# A nanobody against a bacterial IPT/TIG domain protein

On one strand of our target sits an isoleucine that three side chains of the starting nanobody touch at once. The target is an IPT/TIG domain-containing protein from a Gemmatimonadota bacterium, possibly just one domain of it. Every structure and effect on binding here is a model's estimate, and none has been measured.

Target: MPGSYALKSFCSGTKPDRAGTSGNNITITGTNAIGNFSASVTSQGITTNYSGTYSTTPPDGITVHLTSPLPTDLVGTYRLRNDSLAVSGTVAGQRLSLVGTRVP

Starting nanobody: DVQLVESGGGLVQPGGSLRLSCAASGRFFRLTTMGWFRQAPGKAREFVVAINLKGETKDAVSLEGRFTISRDNAKNTVYLQINSLRPEDTAVYYCASGSILTDKIPESEEQYDYWGQGTLVTVSS

Here is the predicted structure of the unmutated complex.
Amino acid sequence: MPGSYALKSFCSGTKPDRAGTSGNNITITGTNAIGNFSASVTSQGITTNYSGTYSTTPPDGITVHLTSPLPTDLVGTYRLRNDSLAVSGTVAGQRLSLVGTRVP
Amino acid sequence: DVQLVESGGGLVQPGGSLRLSCAASGRFFRLTTMGWFRQAPGKAREFVVAINLKGETKDAVSLEGRFTISRDNAKNTVYLQINSLRPEDTAVYYCASGSILTDKIPESEEQYDYWGQGTLVTVSS
Repeated sequence: MPGSYALKSFCSGTKPDRAGTSGNNITITGTNAIGNFSASVTSQGITTNYSGTYSTTPPDGITVHLTSPLPTDLVGTYRLRNDSLAVSGTVAGQRLSLVGTRVP
Repeated sequence: DVQLVESGGGLVQPGGSLRLSCAASGRFFRLTTMGWFRQAPGKAREFVVAINLKGETKDAVSLEGRFTISRDNAKNTVYLQINSLRPEDTAVYYCASGSILTDKIPESEEQYDYWGQGTLVTVSS
């Protein structure tokens, strides 16, 4: 799971076109089981910087512990295939999903 | 996913005060930026004030600090306190909900995803 990812899509609730496709990045450090992340996401001219930790539970469970901009958790599932990372789940009852592609 | 219902509008005298409420549906309320906009007859809808998930606020400079936003996450409710009311404050006031999990406060209406029906504030002359 570690690496740098370009964010390909980000969906929140019923608004699937919110995430931009350029200039958005995610950096992941650690292992497939546990680690840290940071991300810079720009949507509609607004750039938000995220950071936190994650942990996984076989076969495809993930918990993301966001620490910035506000402590909160995303609980869901992930799929890691070669250069693609997909994460989906809920935060406070709202569905979120993202897809990132590994950057060389 | 979000429904927003404003209340508290009505007829007020110049120099008076009014408190508007916005009840939000949904459990992610505490993680969103919430804002107030207004639209006077024949005018474009304009930004008034907003509050982020950390409780930080930003208001339109032209309104001279007469508009104060607050939020009550336990009640899923946002408030707008309007002081020193003037006839030019006559408008329909709208509650709006922005992106989840951002600490930024946008001022453009296209940056807000969900809108209430509005509540009319009329300031008599």

Numbering runs sequentially along each chain, without an antibody scheme. That isoleucine is target Ile46, and the binder's CDR3 loop reaches across it and the nearby Gln44, Thr48 and Tyr50. CDR2 meets target Pro69 and Leu70, while CDR1 meets target Gln94. Each candidate makes two swaps in the reference, the best design so far, and replaces it only by doing better.

## The Thr48 strand and the Pro69 loop

Should Phe28Asn + Thr102Ile go into affinity maturation? Binder Phe28 rests on target Gln94, and Thr102 hydrogen-bonds to target Thr48 and packs against it. No, the pair is predicted to undermine binding. Both new side chains only graze the target. Isoleucine has no hydroxyl, so the lost bond to Thr48 is a plausible cost.

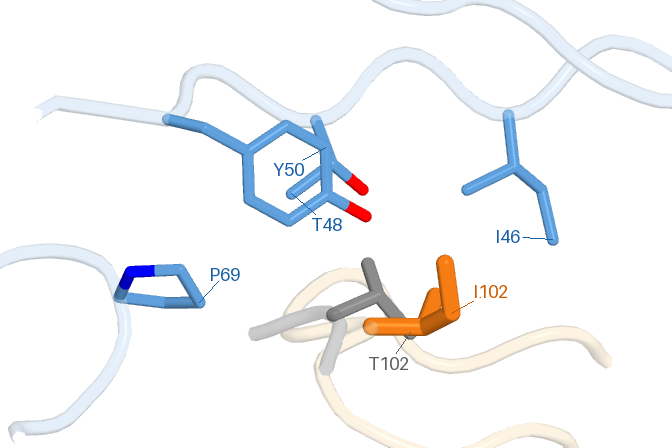
Thr102Ile near target Ile46, Thr48, Tyr50 and Pro69, with the old side chain gray, the new one orange and target residues blue. In every panel, a dashed line is a polar contact in that particular model; the discussion ignores those that don't recur across predictions.

Does Lys54Trp + Asp103Tyr make a better binder, given that both original residues lean on target Pro69? No, it is predicted to make a far worse one. The model cannot place this candidate with confidence, so there are no contacts to interpret. Two large rings may crowd the same small loop.

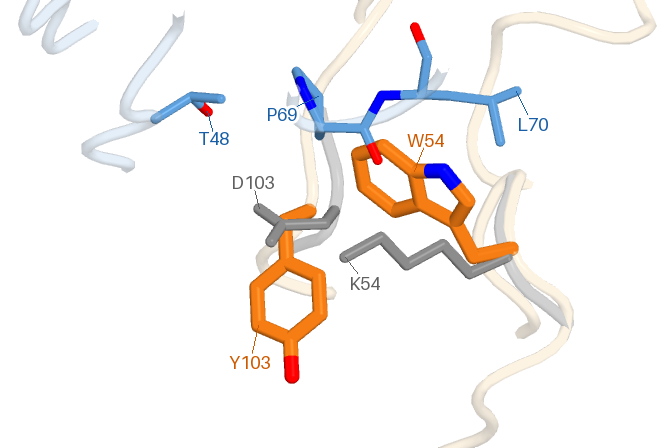
Asp103Tyr + Lys54Trp, laid onto the earlier pose, beside target Thr48, Pro69 and Leu70.

Is Lys54His + Pro106Val a poorer binder than the reference? Lys54 touches target Pro69, and Pro106 lies on target Ile46. Yes, it is expected to be poorer. His54 hydrogen-bonds to the Pro69 backbone and Val106 still reaches Ile46, but binder Thr102 and Asp103 lose their contacts. Removing proline's rigid ring may let CDR3 shift.

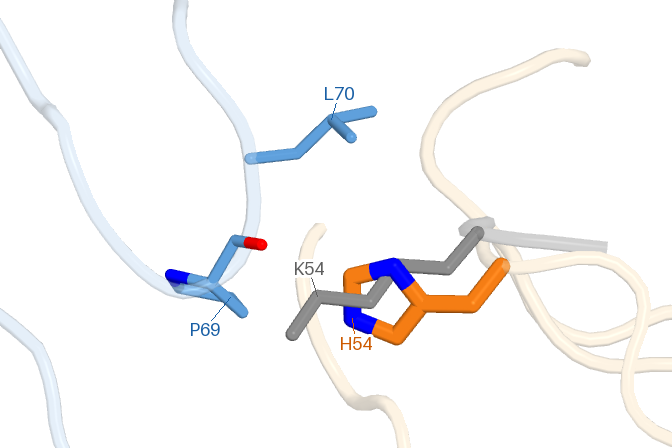
Lys54His beside target Pro69 and Leu70.

## CDR1 and CDR3 around Gln94 and Tyr50

Would you send Phe28Ser + Ser108Arg on to maturation? Binder Phe28 lies against target Gln94, while Ser108 has no lasting contact. Yes, it seems to boost predicted binding, and it becomes the reference. Ser28 hydrogen-bonds to Gln94, suggesting that a small hydroxyl suits this polar spot. Arg108 makes no stable contact, though an indirect contribution remains possible.

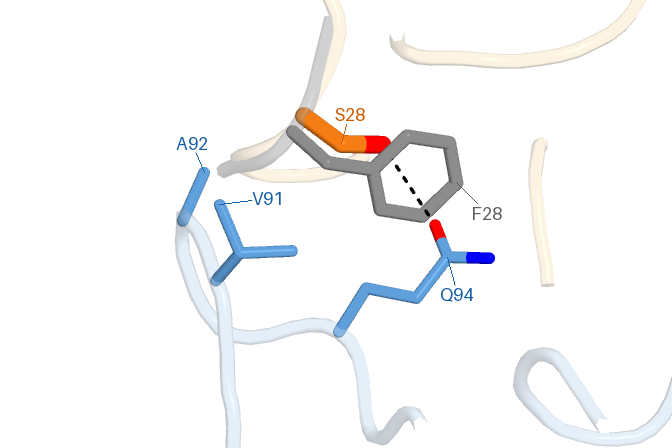
Phe28Ser near target Val91, Ala92 and Gln94.

Does Gly98Leu + Leu101Ile improve the binder? Gly98 has no settled contact, and the backbone of Leu101 hydrogen-bonds to target Tyr50. In the model it does, and both swaps carry forward. Leu98 reaches target Ile46, while Ile101 keeps the backbone bond and also packs on Tyr50. Binder Arg30 gains a bond to target Thr72. Extra nonpolar contact may explain the gain, as may a stiffer loop without glycine.

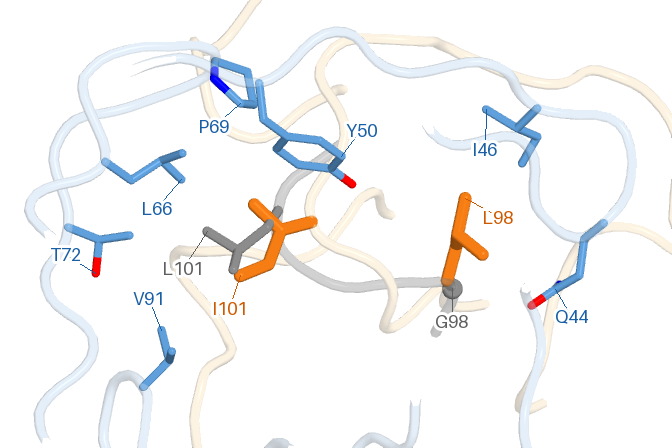
Leu101Ile + Gly98Leu among target Gln44, Ile46, Tyr50, Leu66, Pro69, Thr72 and Val91.

Is Arg27Ser + Pro106Phe a step down, when Arg27 rests on target Gly93 and Pro106 on target Ile46? Yes, predicted binding falls sharply. Ser27 bonds to the backbone of target Ala92, and Phe106 stays on Ile46, but binder Arg30, Lys54 and Leu98 all lose contacts. Such scattered losses suggest that the binder sits differently without its proline.

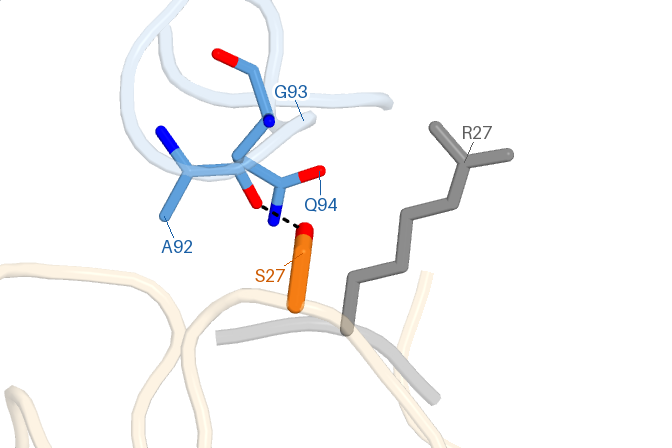
Arg27Ser beside target Ala92, Gly93 and Gln94.

Does Ser28Ile + Ile101Trp deserve a place in maturation? Ser28 hydrogen-bonds to target Gln94, and Ile101 holds target Tyr50 through both backbone and side chain. No, it appears to weaken modelled binding. Ile28 touches Gln94 without bonding. Trp101 keeps the backbone bond but packs on target Thr72 and Val91 instead, and binder Arg30 loses its bond to Thr72. The added bulk probably does not repay the lost polar contacts.

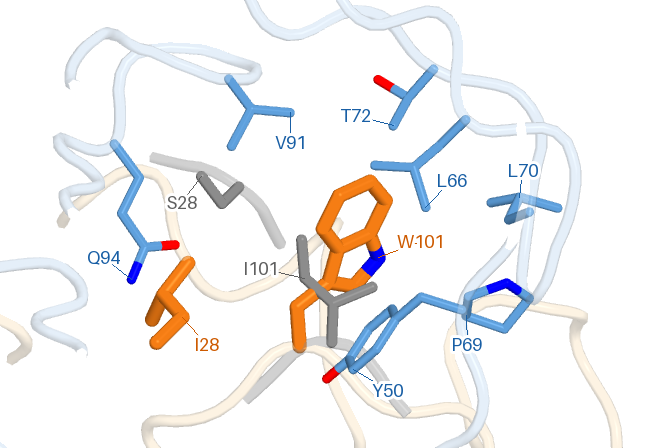
Ile101Trp + Ser28Ile among target Tyr50, Leu66, Pro69, Leu70, Thr72, Val91 and Gln94.

## From Leu70 across to Gln44

Do we get a better binder from Leu53Phe + Asp103Thr? Leu53 covers target Pro69 and Leu70, and Asp103 touches Pro69. No, the prediction is a worse one. Phe53 keeps both partners, but Thr103 hardly reaches Pro69 and binder Lys54 loses it. The larger ring may disturb how its neighbours fit around that proline.

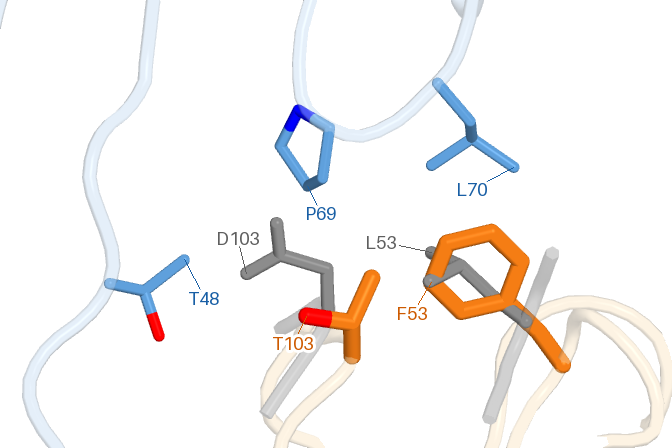
Leu53Phe + Asp103Thr beside target Thr48, Pro69 and Leu70.

Is Arg27Gln + Ile100Gln poorer than the reference? Arg27 lies on target Gly93, while Ile100 only brushes target Arg18, Ser43, Gln44 and Ile46. No, it is predicted to be equivalent, so the reference stays. Gln27 packs on target Gln94 and Gln100 hydrogen-bonds to target Thr48. Binder Gln111 loses one bond to Gln44, so gains and losses may cancel.

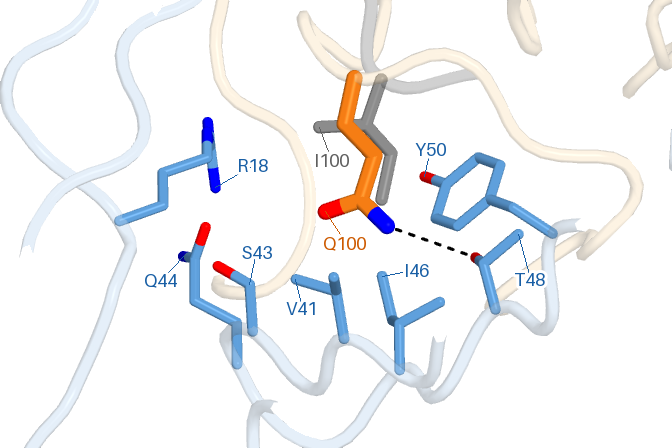
Ile100Gln among target Arg18, Val41, Ser43, Gln44, Ile46, Thr48 and Tyr50.

Should we mature Leu53Pro + Gln111Asn? Leu53 sits on target Pro69 and Leu70, and Gln111 makes hydrogen bonds with target Gln44 involving the backbone of each. It is optional, since computed binding seems unaffected, and we keep the reference. Pro53 still covers Leu70. Asn111 preserves both bonds and touches target Ile46, so the shorter amide apparently does the same job.

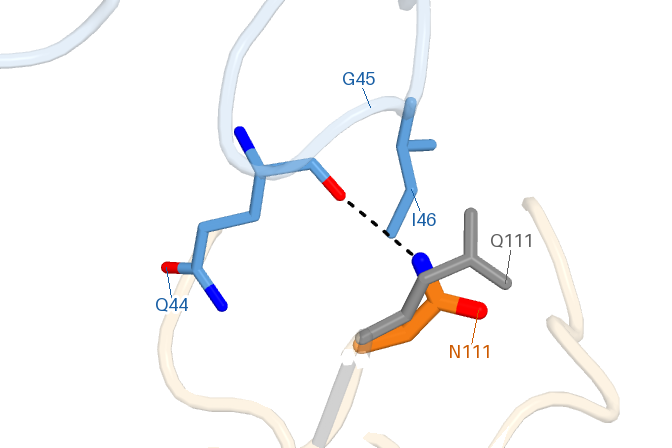
Gln111Asn beside target Gln44, Gly45 and Ile46.

Does Thr102Ser + Lys104Gly strengthen the binder? Both old residues pack on target Ile46, and Thr102 also contacts and hydrogen-bonds to target Thr48. No, the model finds it about the same, and neither swap is kept. Gly104 almost leaves Ile46, but Ser102 retains the bond to Thr48. Recall that isoleucine could not, which suggests that the hydroxyl matters more than threonine's methyl.

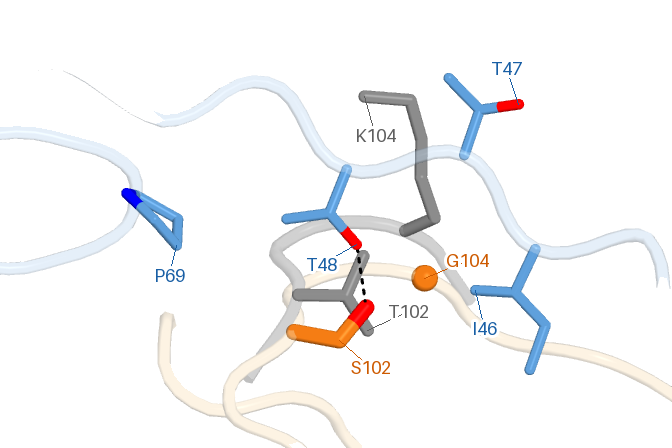
Thr102Ser + Lys104Gly near target Ile46, Thr47, Thr48 and Pro69.

## The surfaces near Thr72 and Ser43

Is Leu31Phe + Ile100Leu a weaker binder? Leu31 skims target Leu70, Thr72, Val91 and Ala92, and Ile100 is similarly loose near target Ser43 and Ile46. No, it is predicted to be stronger, and it becomes the reference. Phe31 packs on Leu70, Thr72 and Ala92, while Leu100 settles on Ser43 and Ile46. Both probably fill slack space, outweighing the contacts lost by binder Arg30 and Leu98.

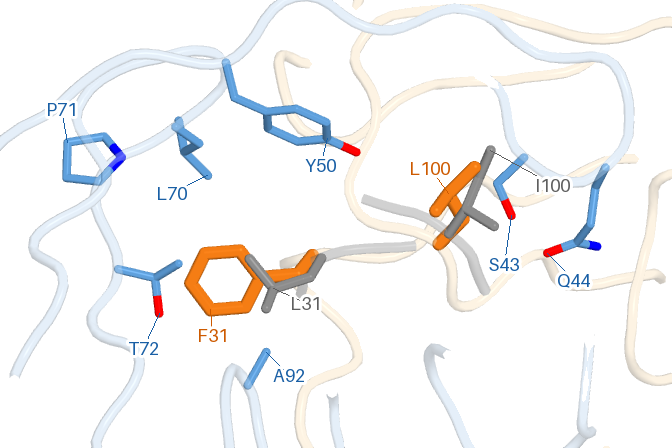
Ile100Leu + Leu31Phe among target Ser43, Gln44, Tyr50, Leu70, Pro71, Thr72 and Ala92.

Is Leu53Ala + Thr102Trp worth taking into maturation? Leu53 rests on target Leu70, while Thr102 touches target Ile46 and bonds to Thr48. No, it is expected to undermine binding severely. Trp102 spreads over target Tyr50, Leu66, Pro69, Leu70 and Thr72, but the Thr48 bond disappears and binder Leu100 leaves Ser43 and Ile46. Ala53 scarcely reaches Leu70. The tryptophan likely gains its surface by displacing CDR3.

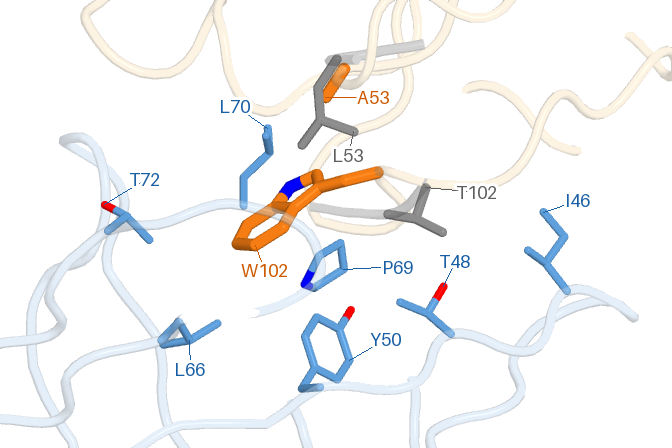
Thr102Trp + Leu53Ala among target Ile46, Thr48, Tyr50, Leu66, Pro69, Leu70 and Thr72.

Does Ile101Leu + Gln111His give us a better binder? Ile101 bonds through its backbone to target Tyr50, and Gln111 bonds to target Gln44. No, predicted binding is much the same, and the reference stands. Leu101 keeps the backbone bond and packs on Tyr50. His111 trades the Gln44 bonds for contact with target Ile46, perhaps an even exchange.

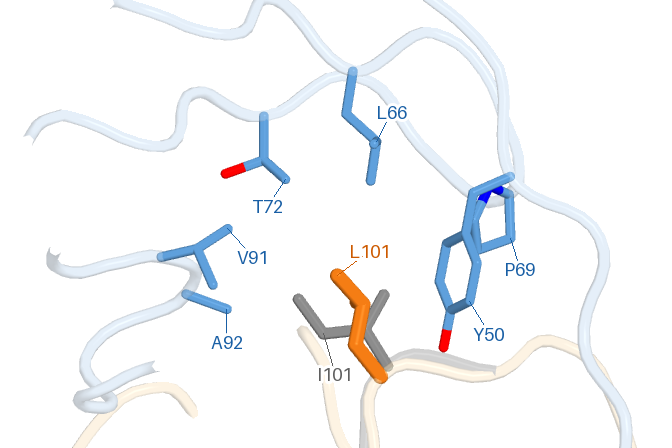
Ile101Leu among target Tyr50, Leu66, Pro69, Thr72, Val91 and Ala92.

## CDR3 around Ile46

Is Leu98Val + Leu100Glu poorer than the reference? Leu98 now only grazes target Gln44 and Ile46, while Leu100 packs on target Ser43 and Ile46. Yes, it is predicted to be far poorer. Val98 remains loose, and Glu100 hydrogen-bonds to Ser43 but gives up the packing. Binder Ser28, Lys54 and Thr102 also lose contacts. Since neutral glutamine was tolerated at 100, partly burying a charge may be the problem.

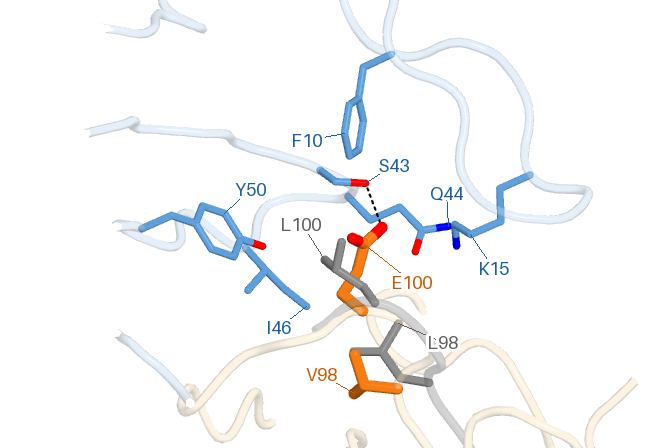
Leu100Glu + Leu98Val among target Phe10, Lys15, Ser43, Gln44, Ile46 and Tyr50.

Should Lys104Arg + Pro106Ser advance to maturation, given that both old residues lie on target Ile46? No, computed binding suffers badly. Arg104 keeps the contact, but Ser106 barely makes it, and binder Ser28 and Gln111 each lose a hydrogen bond. Position 104 tolerated even glycine, so suspicion falls on the loss of proline's shape and nonpolar surface.

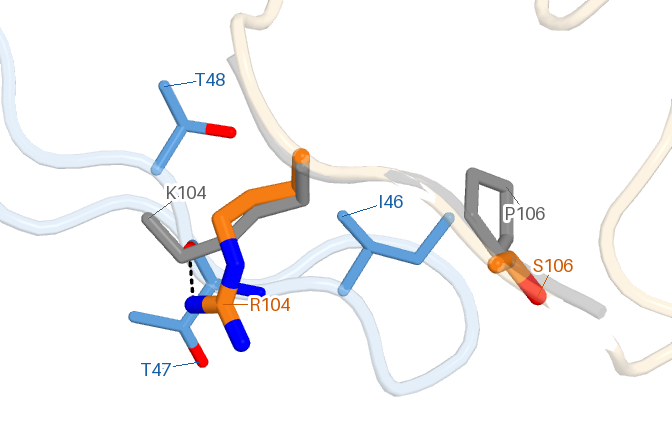
Lys104Arg + Pro106Ser beside target Ile46, Thr47 and Thr48.

Does Pro106Leu + Gln111His make the binder better? Pro106 covers target Ile46, and Gln111 bonds to target Gln44. No, the model expects a worse one. Both new residues pack on Ile46, and the Gln44 bonds go. His111 appeared earlier in a neutral pair, which points toward position 106. Leucine supplies nonpolar contact but presumably not proline's backbone restraint.

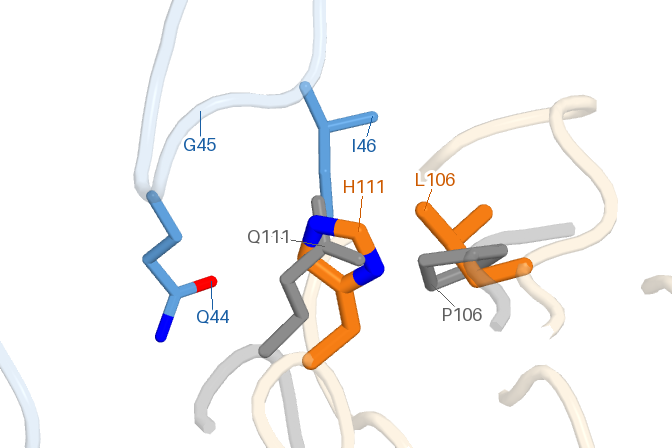
Gln111His + Pro106Leu beside target Gln44, Gly45 and Ile46.

Is Phe31Val + Leu100Tyr an inferior binder? Phe31 spans target Leu70, Thr72 and Ala92, and Leu100 sits on target Ser43 and Ile46. Yes, by prediction it is. Val31 has no stable contact, and Tyr100 keeps Ser43 but loses Ile46. Valine is probably too short for its patch, and tyrosine may be too large for its own.

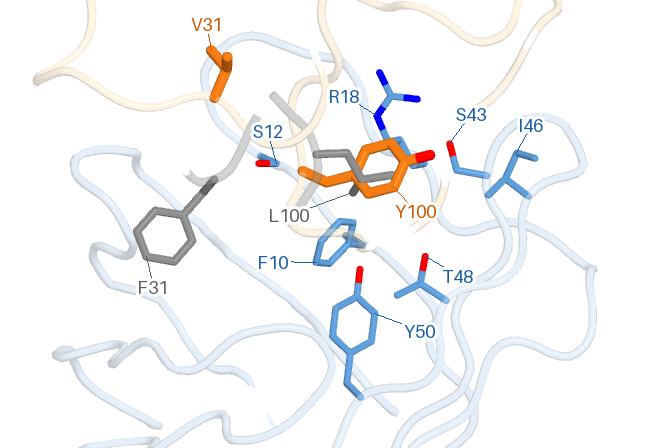
Leu100Tyr + Phe31Val near target Phe10, Ser12, Arg18, Ser43, Ile46, Thr48 and Tyr50.

Would Leu98Phe + Asp113Thr belong in a maturation round? Leu98 lightly touches target Gln44 and Ile46, while Asp113 rests on target Lys15 and hydrogen-bonds to Gln44. No, it seems to reduce predicted binding. Phe98 packs on Gln44 and Ile46, but binder Leu100 loses Ile46, perhaps pushed aside. Thr113 stays on Lys15 without the Gln44 bond or a negative charge to complement the lysine.

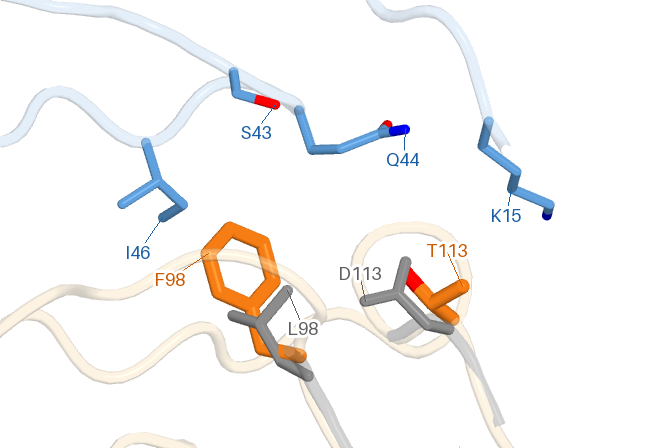
Leu98Phe + Asp113Thr among target Lys15, Ser43, Gln44 and Ile46.

## The whole interface

The best design carries Phe28Ser + Leu31Phe + Gly98Leu + Ile100Leu + Leu101Ile + Ser108Arg. It is predicted to bind far better than the start, and its interface is modelled with confidence.

Final nanobody: DVQLVESGGGLVQPGGSLRLSCAASGRSFRFTTMGWFRQAPGKAREFVVAINLKGETKDAVSLEGRFTISRDNAKNTVYLQINSLRPEDTAVYYCASLSLITDKIPEREEQYDYWGQGTLVTVSS

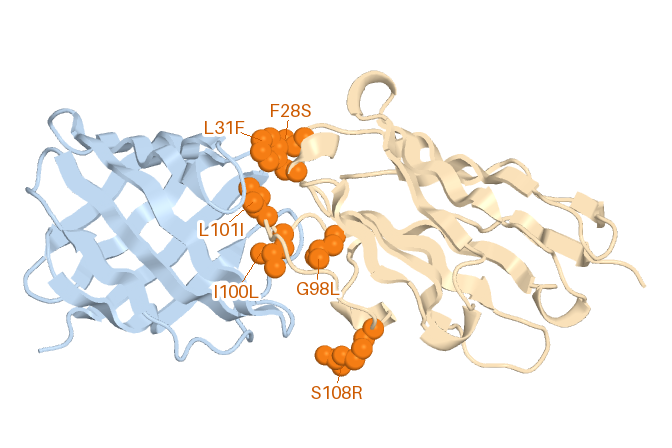
The final complex, with the target pale blue, the binder pale orange and side chains that differ from the start as orange spheres.

So what does this target want? The swaps came in pairs, so any preference at a single position is an inference. Around target Ile46, the predictions favor medium-sized nonpolar side chains, with leucine at binder positions 98 and 100, and they favor keeping Pro106, since every candidate without it fared worse. They also favor a small hydroxyl residue at 102 for target Thr48, and isoleucine or leucine at 101, whose backbone bonds to target Tyr50. Asp113 is worth keeping near target Lys15 and Gln44, while positions 104 and 111 look more forgiving.

In CDR1, the predictions favor phenylalanine at 31 over target Leu70, Thr72 and Ala92, and serine at 28, which bonds to the Ala92 backbone in the final model. Against target Pro69 and Leu70, they favor leucine or proline at 53, with Lys54 and Asp103 left in place. They argue against a negative charge at 100, a small side chain at 31, and large aromatic rings at 53, 54 or in the contacting stretch of CDR3, where new contacts tend to come at the expense of existing ones.